Scientist: The target is the flagellar protein FliT from Paenibacillus: MTDTEKLRHLVNKYSLLSNHTIANISELDEEQLLNYSEQRESIVNEIGSYTLLLTDDMKAEIKQLLIGEGVIVERMLEIKNEAAEWLEKRGNIRSQQNAYQHSYSADSVFIDYRK

The starting nanobody, numbered sequentially along its chain, is: EVQLVESGGGLVQPGGSLRLSCTTSTSTFSNYLMGWYRQAPGKQRELVASILNPGRIYYADSMKGRFTISRDNARNTVFLEMNNLTTEDTAVYYCNAATVSSSLTIREYWGQGTQVTVSS

A model of the two together, with the target as the first chain:
């Protein structure tokens, strides 16, 4: 595939993943959302290799996906409190902090910086 | 595991038409990103067309105006209608499907391909 074709495929996969996650957001658990984050990070990192090829249509699509990310992040934060209580019972607060930091560390042009 | 079965390939004269079909074995077809790819001998595989649920369609520039992708969600089938074929369209054509699993991971599936040969 050409780099432009690879990029279009990646944007379509991001849209597929994001739309499915948002559509089911109230029913998702922490493990499912962690898997989402891993898949999203992989896709966004690959898109980053082709940023000079982004068309205006693709940029608009990605912008809408980033707005939708707010819904997913809000759900992750709701689960964070429950997970912290669960991890306290298992004595694993350090692991929870590391997973959170990997999910929210942003150094990509496509990833919204968390504050 | 999702299985993809392509059909409709064959031998056709330049200027002719073919309709490819790809049927999936899944009950959740409407949630799939469906695509057609092709690979000619000695060349890289290239995207021909894709159709995203909810129905966003993409065509590679070289296929514009000649090829039409469509889907029938009730029959779990995606189609590629190819018109005004030239010898440069000779390739193995592959169906691709992508979906999101219940674990929120992307799963991709490929068919075995169907040969399209354009020759006088």
């Amino acid at each position: 595939m050409t780099d432009t074709e690879k990029l279009r495929h990646l944007v379509n996969k991001y849209s597929l993943l994001s739309n499915h996650t948002i559509a089911n957001i109230s029913e998702l658990d922490e493990e499912q959302l962690l898997n989402y984050s891993e898949q999203r990070e992989s896709i966004v990192n690959e898109i980053g290799s082709y940023t000079l090829l982004l068309t205006d249509d693709m940029k608009a699509e990605i912008k809408q996906l980033l707005i939708g990310e707010g819904v997913i992040v809000e759900r992750m934060l709701e689960i964070k409190n429950e997970a912290a209580e669960w991890l306290e019972k298992r004595g694993n607060i350090r692991s929870q902090q590391n997973a959170y930091q990997h999910s929210y560390s942003a150094d990509s042009v496509f990833i919204d910086y968390r504050k | 595991e999702v299985q993809l079965v392509e059909s409709g390939g064959g031998l056709v004269q330049p200027g002719g038409s073919l309709r490819l079909s790809c049927t999936t074995s899944t009950s959740t077809f409407s949630n799939y990103l469906m695509g057609w790819y092709r690979q000619a001998p000695g060349k890289q595989r290239e995207l021909v067309a894709s159709i995203l649920n909810p129905g966003r369609i993409y065509y590679a520039d070289s296929m514009k105006g000649r090829f039409t992708i469509s889907r029938d969600n009730a029959r779990n089938t995606v189609f590629l209608e190819m018109n005004n074929l030239t010898t440069e369209d000779t390739a193995v054509y592959y169906c691709n499907a992508a979906t999101v699993s219940s674990s929120l991971t992307i799963r991709e599936y490929w068919g075995q391909g169907t040969q399209v040969t354009v020759s006088s």

Colleague: Every structure and effect on binding we discuss is computed, not measured.

Scientist: Is binding weaker or stronger with methionine in place of the binder's Asn31, aspartate in place of Tyr58 and lysine in place of Val100?

Colleague: Far weaker in the prediction, with no reliable pose, so the starting design remains the incumbent. Asn31 only grazes target Leu16, but Tyr58 rests against target Arg8, and Val100, in CDR3, nestles against target Leu16, Leu17 and His20. A charge probably suits that greasy patch poorly, though the substitutions cannot be judged separately.

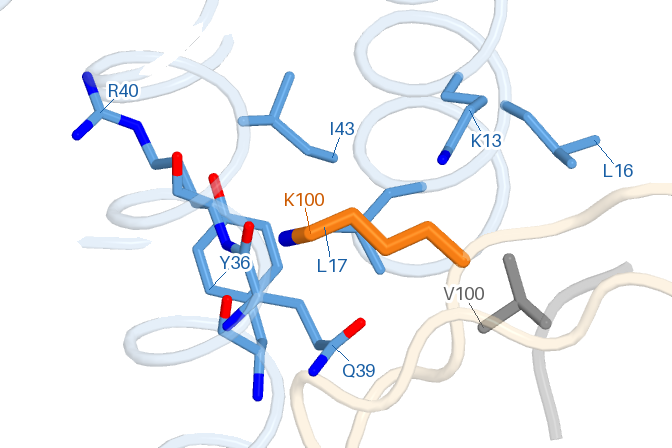
Lysine (orange) in place of Val100 (gray), overlaid on the earlier pose, with target residues in blue, including Leu16, Leu17 and Tyr36. Dashes in these pictures mark polar contacts in a single prediction; a bond that most other predictions lack is treated as absent in the text.

Scientist: Does phenylalanine in place of Arg56, in CDR2, make the association less stable?

Colleague: Yes, the modelled association is less stable, and we keep arginine. It forms a salt bridge with target Glu61, which phenylalanine cannot do. The variant's pose is uncertain, so whether the lost charge or the added ring matters is unclear.

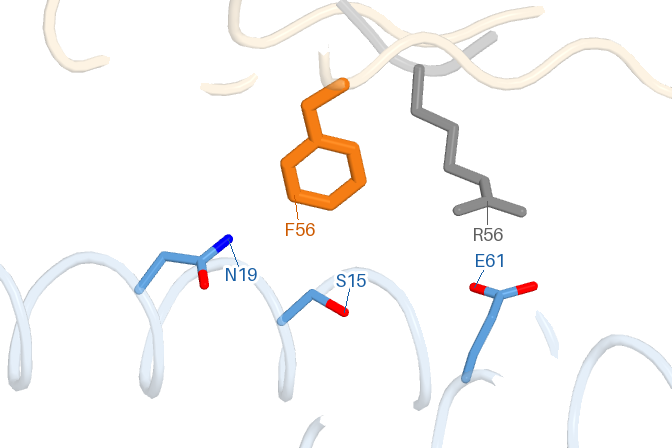
Phenylalanine in place of Arg56, with target Ser15, Asn19 and Glu61.

Scientist: Comment on whether methionine in place of Leu33, with valine in place of Thr99, favours or disfavours binding.

Colleague: The pair favours predicted binding and enters the incumbent. Met33, in CDR1, touches target Asn12 and Leu16 as leucine does, while position 99 still only brushes Leu16. Binder Leu52 gains contact with target Asn12, perhaps reflecting a closer fit.

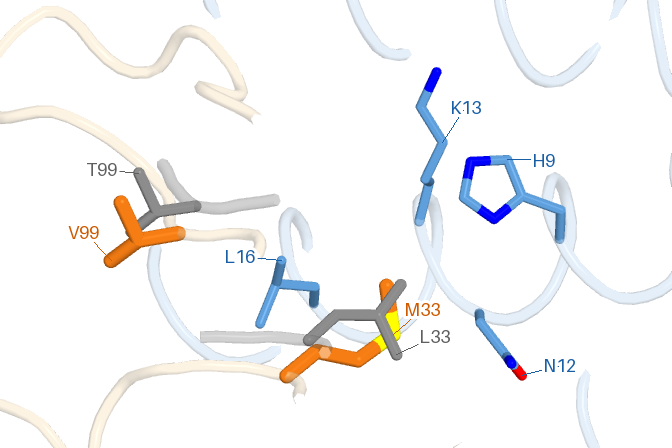
Methionine and valine in place of Leu33 and Thr99, with target Asn12, Lys13 and Leu16.

Scientist: Do glycine in place of Ser103 and threonine in place of Glu108 push affinity up or down?

Colleague: Far down, by the computation, and neither is kept. In the incumbent's CDR3, Ser103 has a backbone hydrogen bond with target Asn35, and Glu108 hydrogen-bonds to target His9. The variant finds no convincing pose. Glycine may loosen the loop, and threonine may be too short to reach.

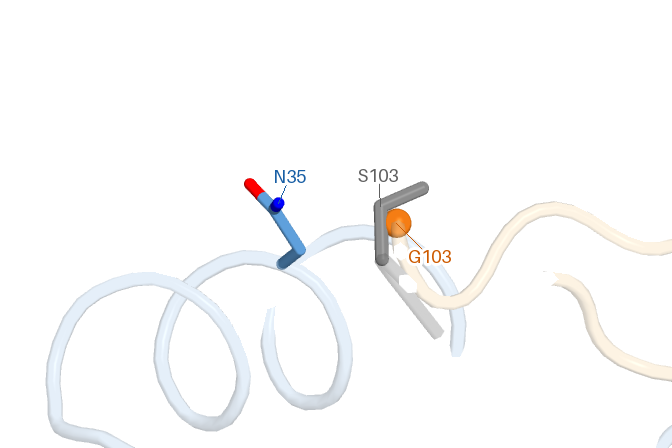
Glycine in place of Ser103, with target Asn35.

Scientist: Tell me whether the binder gains or loses affinity with leucine back in place of Met33.

Colleague: It loses predicted affinity, so methionine stays. Both residues meet target Asn12 and Leu16, but binder Leu52 now loses Asn12. This trial isolates a contribution from methionine, whose flexible, unbranched chain may settle better against the helix.

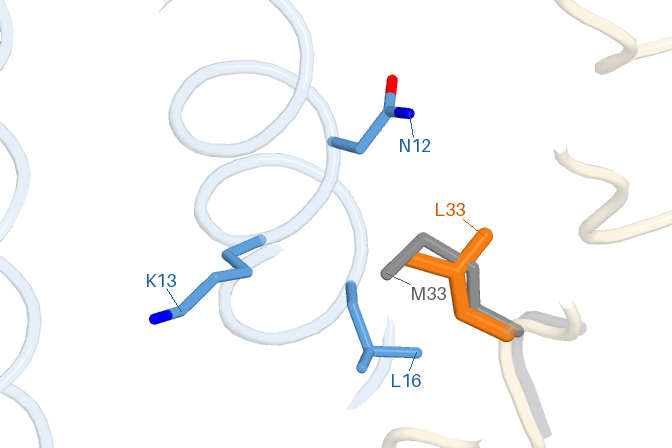
Leucine in place of Met33, with target Asn12, Lys13 and Leu16.

Scientist: Any binding penalty from histidine in place of Glu108?

Colleague: Yes, a large predicted penalty, with no dependable pose, so glutamate stays. It hydrogen-bonds to target His9 and, in the starting design, also pairs with target Lys13. A mostly neutral ring is probably a poor stand-in for a carboxylate beside those residues.

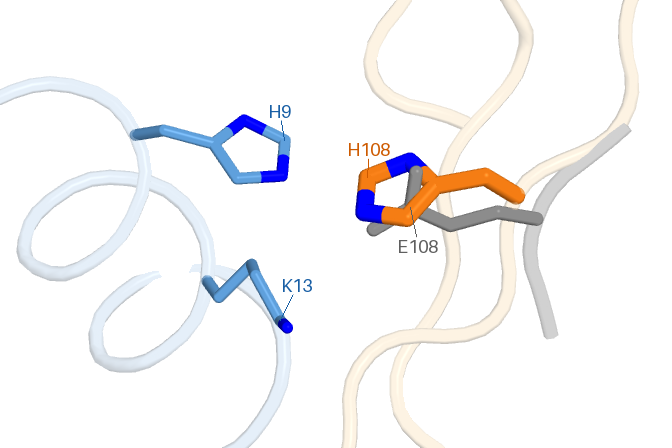
Histidine in place of Glu108, overlaid on the earlier pose, with target His9 and Lys13.

Scientist: Weaker or stronger: the binder with valine in place of Leu104?

Colleague: Stronger, as modelled, and this becomes the incumbent. Valine keeps this CDR3 position against target Leu28, Gln32 and Tyr36, and adds a backbone hydrogen bond with target Gln39. The shorter hydrophobic side chain may let the main chain draw closer.

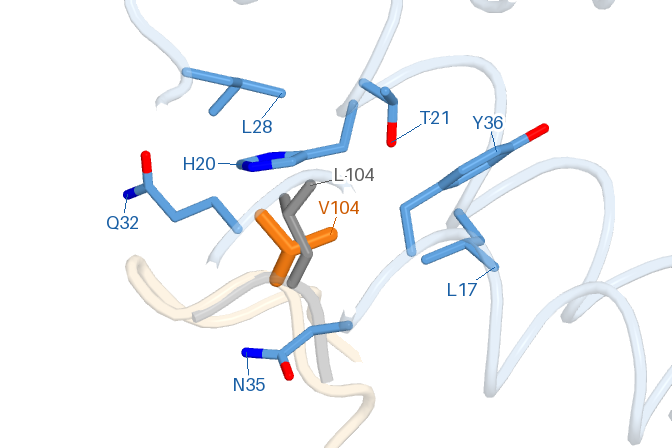
Valine in place of Leu104, with target His20, Leu28, Gln32 and Tyr36.

Scientist: Is the association less stable with leucine in place of Met33, arginine in place of Leu52 and leucine in place of Val104?

Colleague: Yes, it is expected to be much less stable, and the incumbent stands. Arg52, in CDR2, trades packing against target Ser15 for a hydrogen bond. Position 33 keeps its partners, while position 104 regains target Thr21 but loses its bond with target Gln39, which binder Thr105 now touches. Both leucines undo earlier gains, so arginine's own effect is unknown.

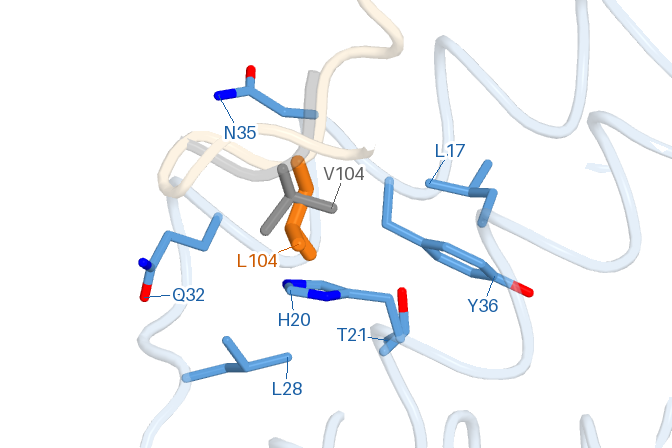
Leucine in place of Val104, with target Thr21, Leu28, Gln32 and Tyr36.

Scientist: Does leucine in place of Thr105, in CDR3, favour or disfavour binding?

Colleague: It favours binding in the prediction and is carried forward. Threonine only skims target Asn35 and Gln39, whereas leucine lies against Asn35, and binder Val104 gains target His20. Even a polar side chain offers surface to pack against, and leucine may cover it better.

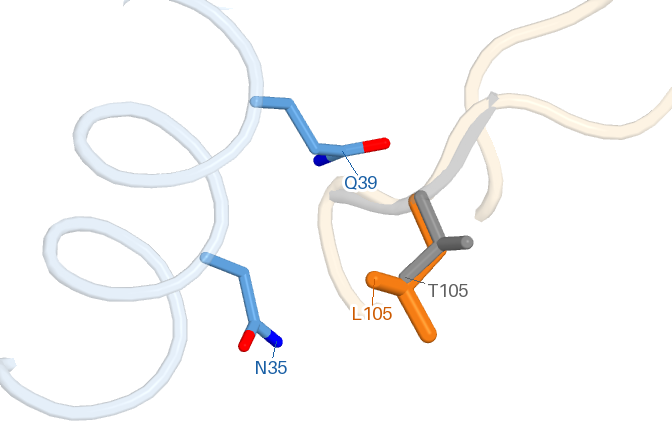
Leucine in place of Thr105, with target Asn35 and Gln39.

Scientist: In your opinion, does asparagine in place of Leu105 push affinity up or down?

Colleague: Down, as computed, so leucine remains. Asparagine leans on target Gln39 instead of Asn35. The two binder residues are similar in size, which suggests that leucine's nonpolar character matters.

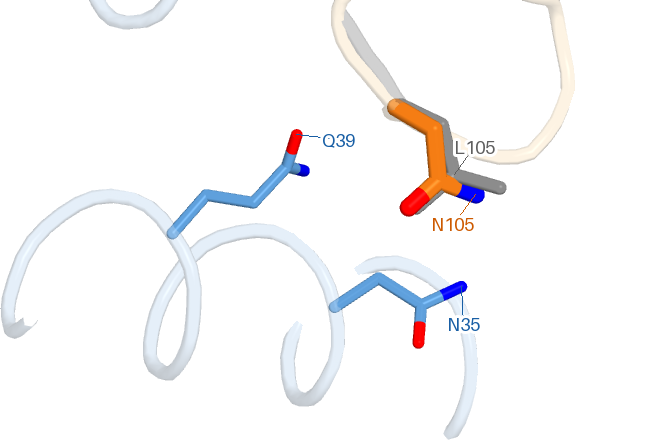
Asparagine in place of Leu105, with target Asn35 and Gln39.

Scientist: Does the binder gain or lose affinity with arginine in place of Tyr58, proline in place of Ser102 and tyrosine in place of Leu105?

Colleague: It loses a great deal of predicted affinity and is set aside. Arg58 gains a salt bridge with target Glu61 but sits near target Arg8, where repulsion is plausible. Pro102 keeps the backbone bond with target Gln32, and Tyr105 hydrogen-bonds to target Asn35 and touches Gln39. Meanwhile, binder Leu47 loses target Glu5 and binder Val104 loses target His20. New polar bonds need not mean a better interface.

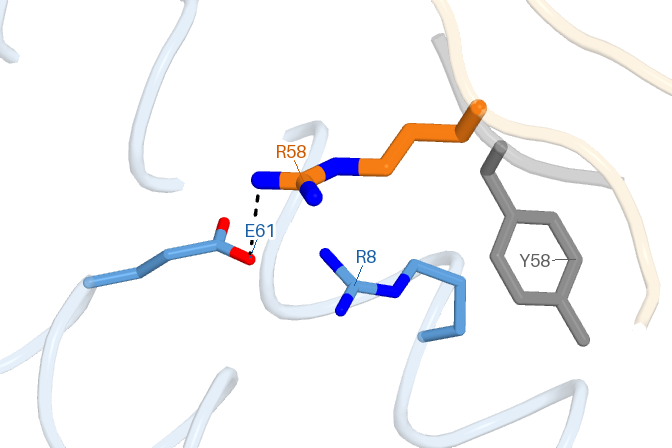
Arginine in place of Tyr58, with target Arg8 and Glu61.

Scientist: Any binding penalty from glycine in place of Leu105?

Colleague: Yes, a heavy one is predicted, and we keep leucine. Its contact with target Asn35 disappears, and binder Val104 parts from target His20. Removing the side chain probably costs both packing and loop rigidity.

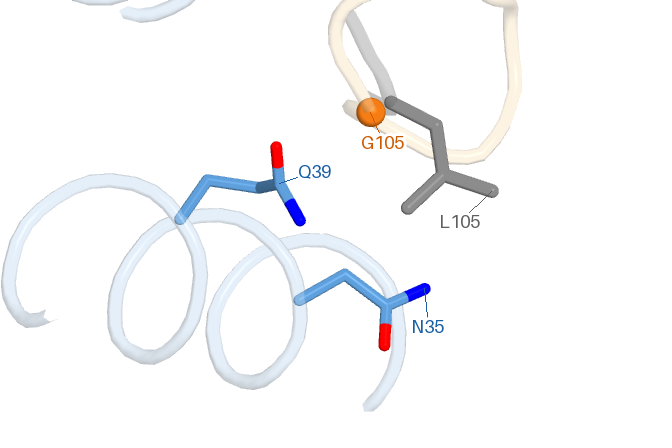
Glycine in place of Leu105, with target Asn35 and Gln39.

Scientist: Weaker or stronger: lysine in place of Ser101 together with leucine in place of Ser103?

Colleague: Much weaker in the model, so both serines stay. Position 101 still grazes target His20, and position 103 keeps its backbone bond with target Asn35. Framework Leu47 of the binder loses target Glu5, but the contacts hardly explain so large a drop.

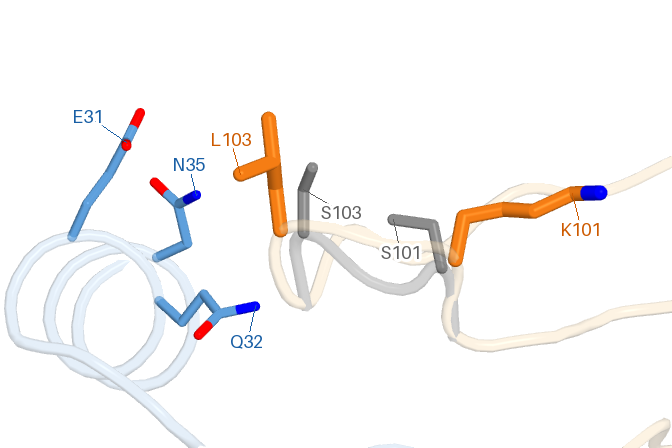
Lysine and leucine in place of Ser101 and Ser103, with target Glu31, Gln32 and Asn35.

Scientist: Do threonine in place of Ser103 and alanine in place of Leu105 make the association less stable?

Colleague: Yes, computed stability falls, leaving the incumbent unchanged. Thr103 preserves the backbone bond with target Asn35, but alanine loses leucine's packing there, and binder Val104 loses target His20. The resemblance to glycine points to position 105, although threonine may contribute.

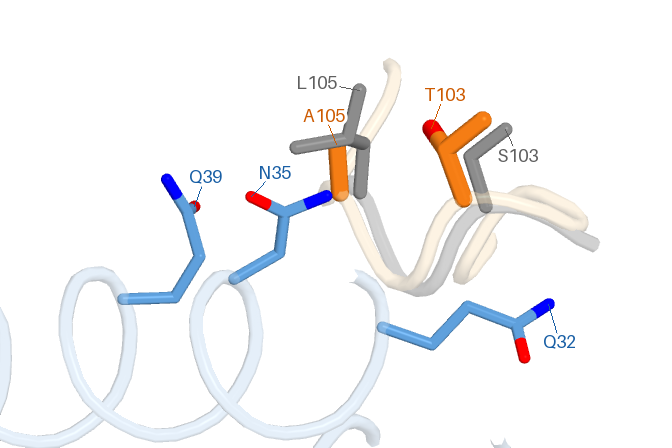
Threonine and alanine in place of Ser103 and Leu105, with target Gln32, Asn35 and Gln39.

Scientist: Comment on whether serine in place of Pro54, glycine in place of Arg56 and valine in place of Ala98 favour or disfavour binding.

Colleague: Together they favour predicted binding, and all join the incumbent. In CDR3, Ala98 scarcely reaches target Leu16, whereas valine presses against target Lys13 and Leu16. Binder Leu52 also regains target Asn12. Position 54 has no lasting contact either way, and Gly56 gives up the salt bridge with target Glu61, so that bridge is dispensable here. Valine's extra packing is a plausible cause, but it is not isolated.

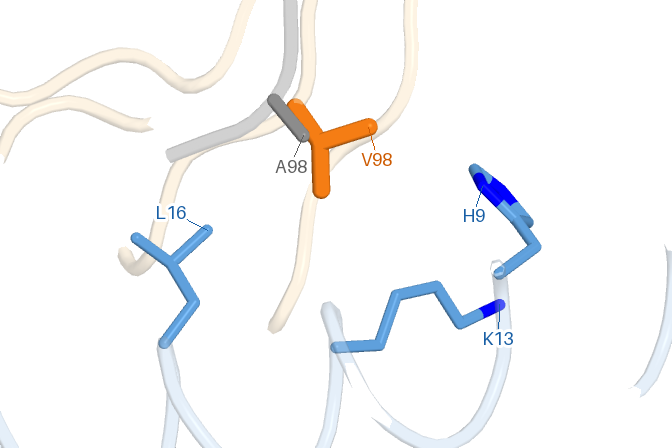
Valine in place of Ala98, with target His9, Lys13 and Leu16.

Scientist: Does affinity go up or down with asparagine in place of Leu105 and glutamine in place of Ile106?

Colleague: Sharply down, the prediction says, so neither is adopted. Gln106 keeps the backbone bond with target Gln39 and hydrogen-bonds to the backbone of target Lys13, but abandons isoleucine's packing against target Leu17 and Gln39. Binder positions 105 and 104 lose target Asn35 and His20, respectively. The lost nonpolar packing seems to outweigh new contacts elsewhere, with target Asn12 and Leu16.

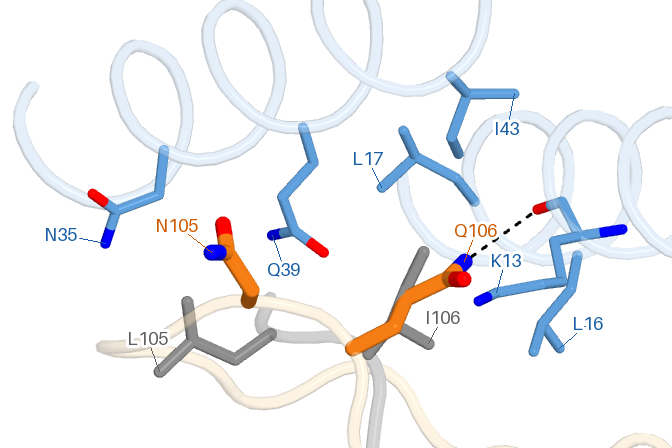
Asparagine and glutamine in place of Leu105 and Ile106, with target Lys13, Leu17, Asn35 and Gln39.

Scientist: Tell me whether the variant with glycine in place of Ser102 and phenylalanine in place of Ser103 gains or loses affinity.

Colleague: It loses modelled affinity, and the serines remain. The backbone bonds with target Gln32 and Asn35 survive, while binder Met33 and Ser50 even pick up target Leu16 and Asn12, respectively. The contacts do not account for this loss.

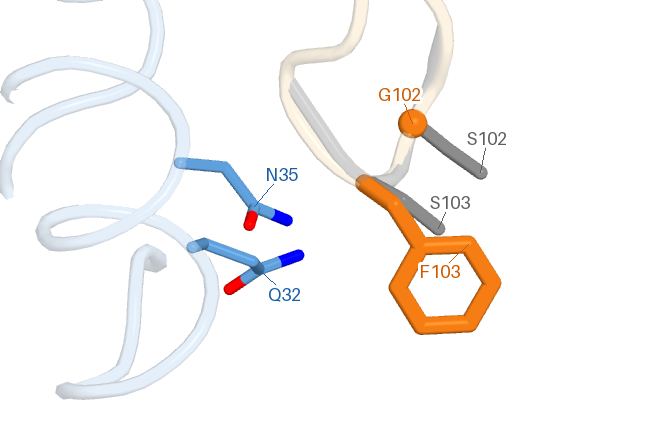
Glycine and phenylalanine in place of Ser102 and Ser103, with target Gln32 and Asn35.

Scientist: Any binding penalty from phenylalanine in place of Leu52, leucine in place of Ser101 and tryptophan in place of Leu105?

Colleague: Yes, a penalty is expected, so the incumbent holds. Phe52 adds contact with target Ser15, and Trp105 with target Gln39. However, the backbone bond that the incumbent's Ser101 makes with target His20 goes, binder Val104 also loses His20, and binder Leu47 loses target Glu5. The added bulk may shift how the binder sits.

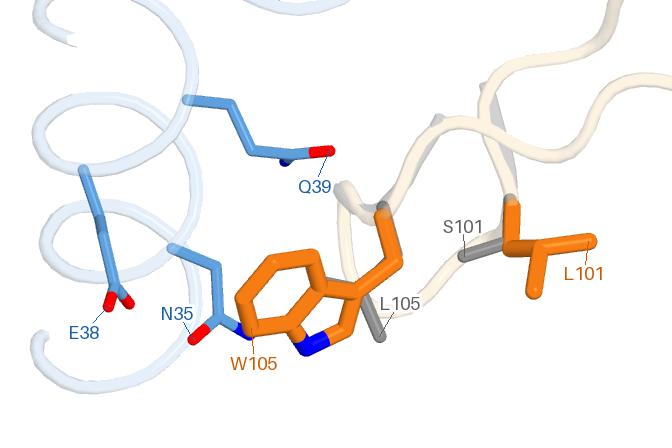
Leucine and tryptophan in place of Ser101 and Leu105, with target Asn35, Glu38 and Gln39.

Scientist: Weaker or stronger: glycine in place of Leu105, phenylalanine in place of Ile106 and threonine in place of Glu108?

Colleague: Far weaker by prediction, with no trustworthy pose, and none is retained. In the incumbent, Leu105 meets target Asn35, Ile106 meets target Leu17 and Gln39, and Glu108 bonds to target His9. Glycine at 105 is already costly alone, so the share of the other substitutions is uncertain.

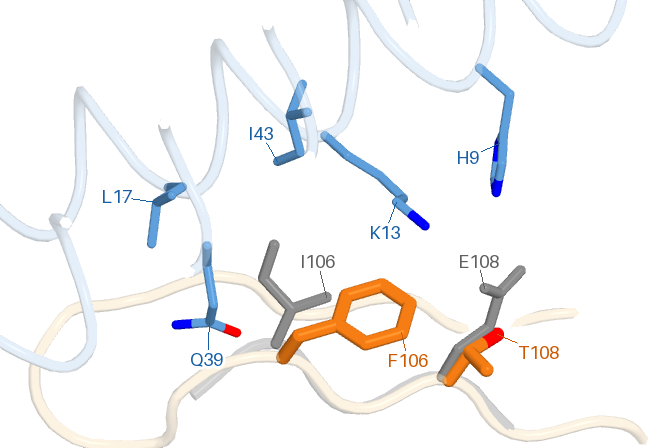
Phenylalanine and threonine in place of Ile106 and Glu108, overlaid on the earlier pose, with target His9, Lys13, Leu17 and Gln39.

Scientist: Which design is best overall?

Colleague: The one carrying Met33, Ser54, Gly56, Val98, Val99, Val104 and Leu105, which is predicted to bind far better than the start: EVQLVESGGGLVQPGGSLRLSCTTSTSTFSNYMMGWYRQAPGKQRELVASILNSGGIYYADSMKGRFTISRDNARNTVFLEMNNLTTEDTAVYYCNAVVVSSSVLIREYWGQGTQVTVSS

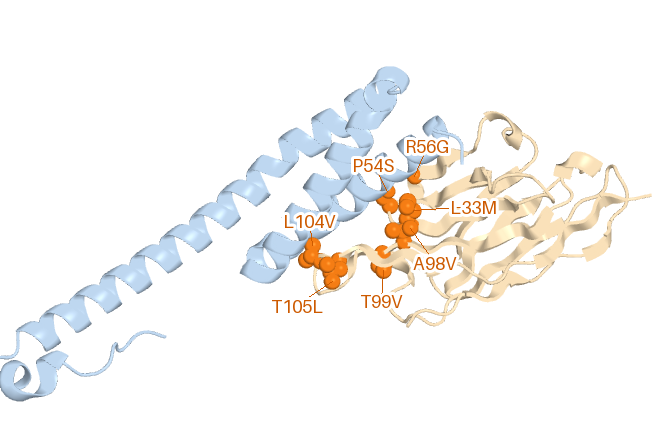
The final complex, with the target pale blue, the binder pale orange and side chains that differ from the start as orange spheres.

Scientist: What does this target want from a binder?

Colleague: The predictions favour a CDR3 that lays medium-sized aliphatic side chains across the target's helices. Binder Val98, Val100 and Ile106 together cover target Lys13, Leu16, Leu17 and His20. Binder Val104 fits among target His20, Leu28, Gln32 and Tyr36, and binder Leu105 covers target Asn35. Backbone hydrogen bonds tie the loop, including its serines at 101 to 103, to target His20, Gln32, Asn35 and Gln39. Further along, binder Met33 and Leu52 meet target Asn12, binder Tyr58 meets target Arg8, and binder Tyr37 and Glu108 hydrogen-bond to target His9.

The clearest preferences, from single substitutions, are methionine over leucine at 33, valine over leucine at 104, leucine at 105 and glutamate over histidine at 108. The predictions argue against glycine or small polar residues at 105 and phenylalanine at 56. Less certainly, because those substitutions come in groups, they discourage positive charge at 58 or 100, a polar residue at 106, and bulky replacements for the loop's serines.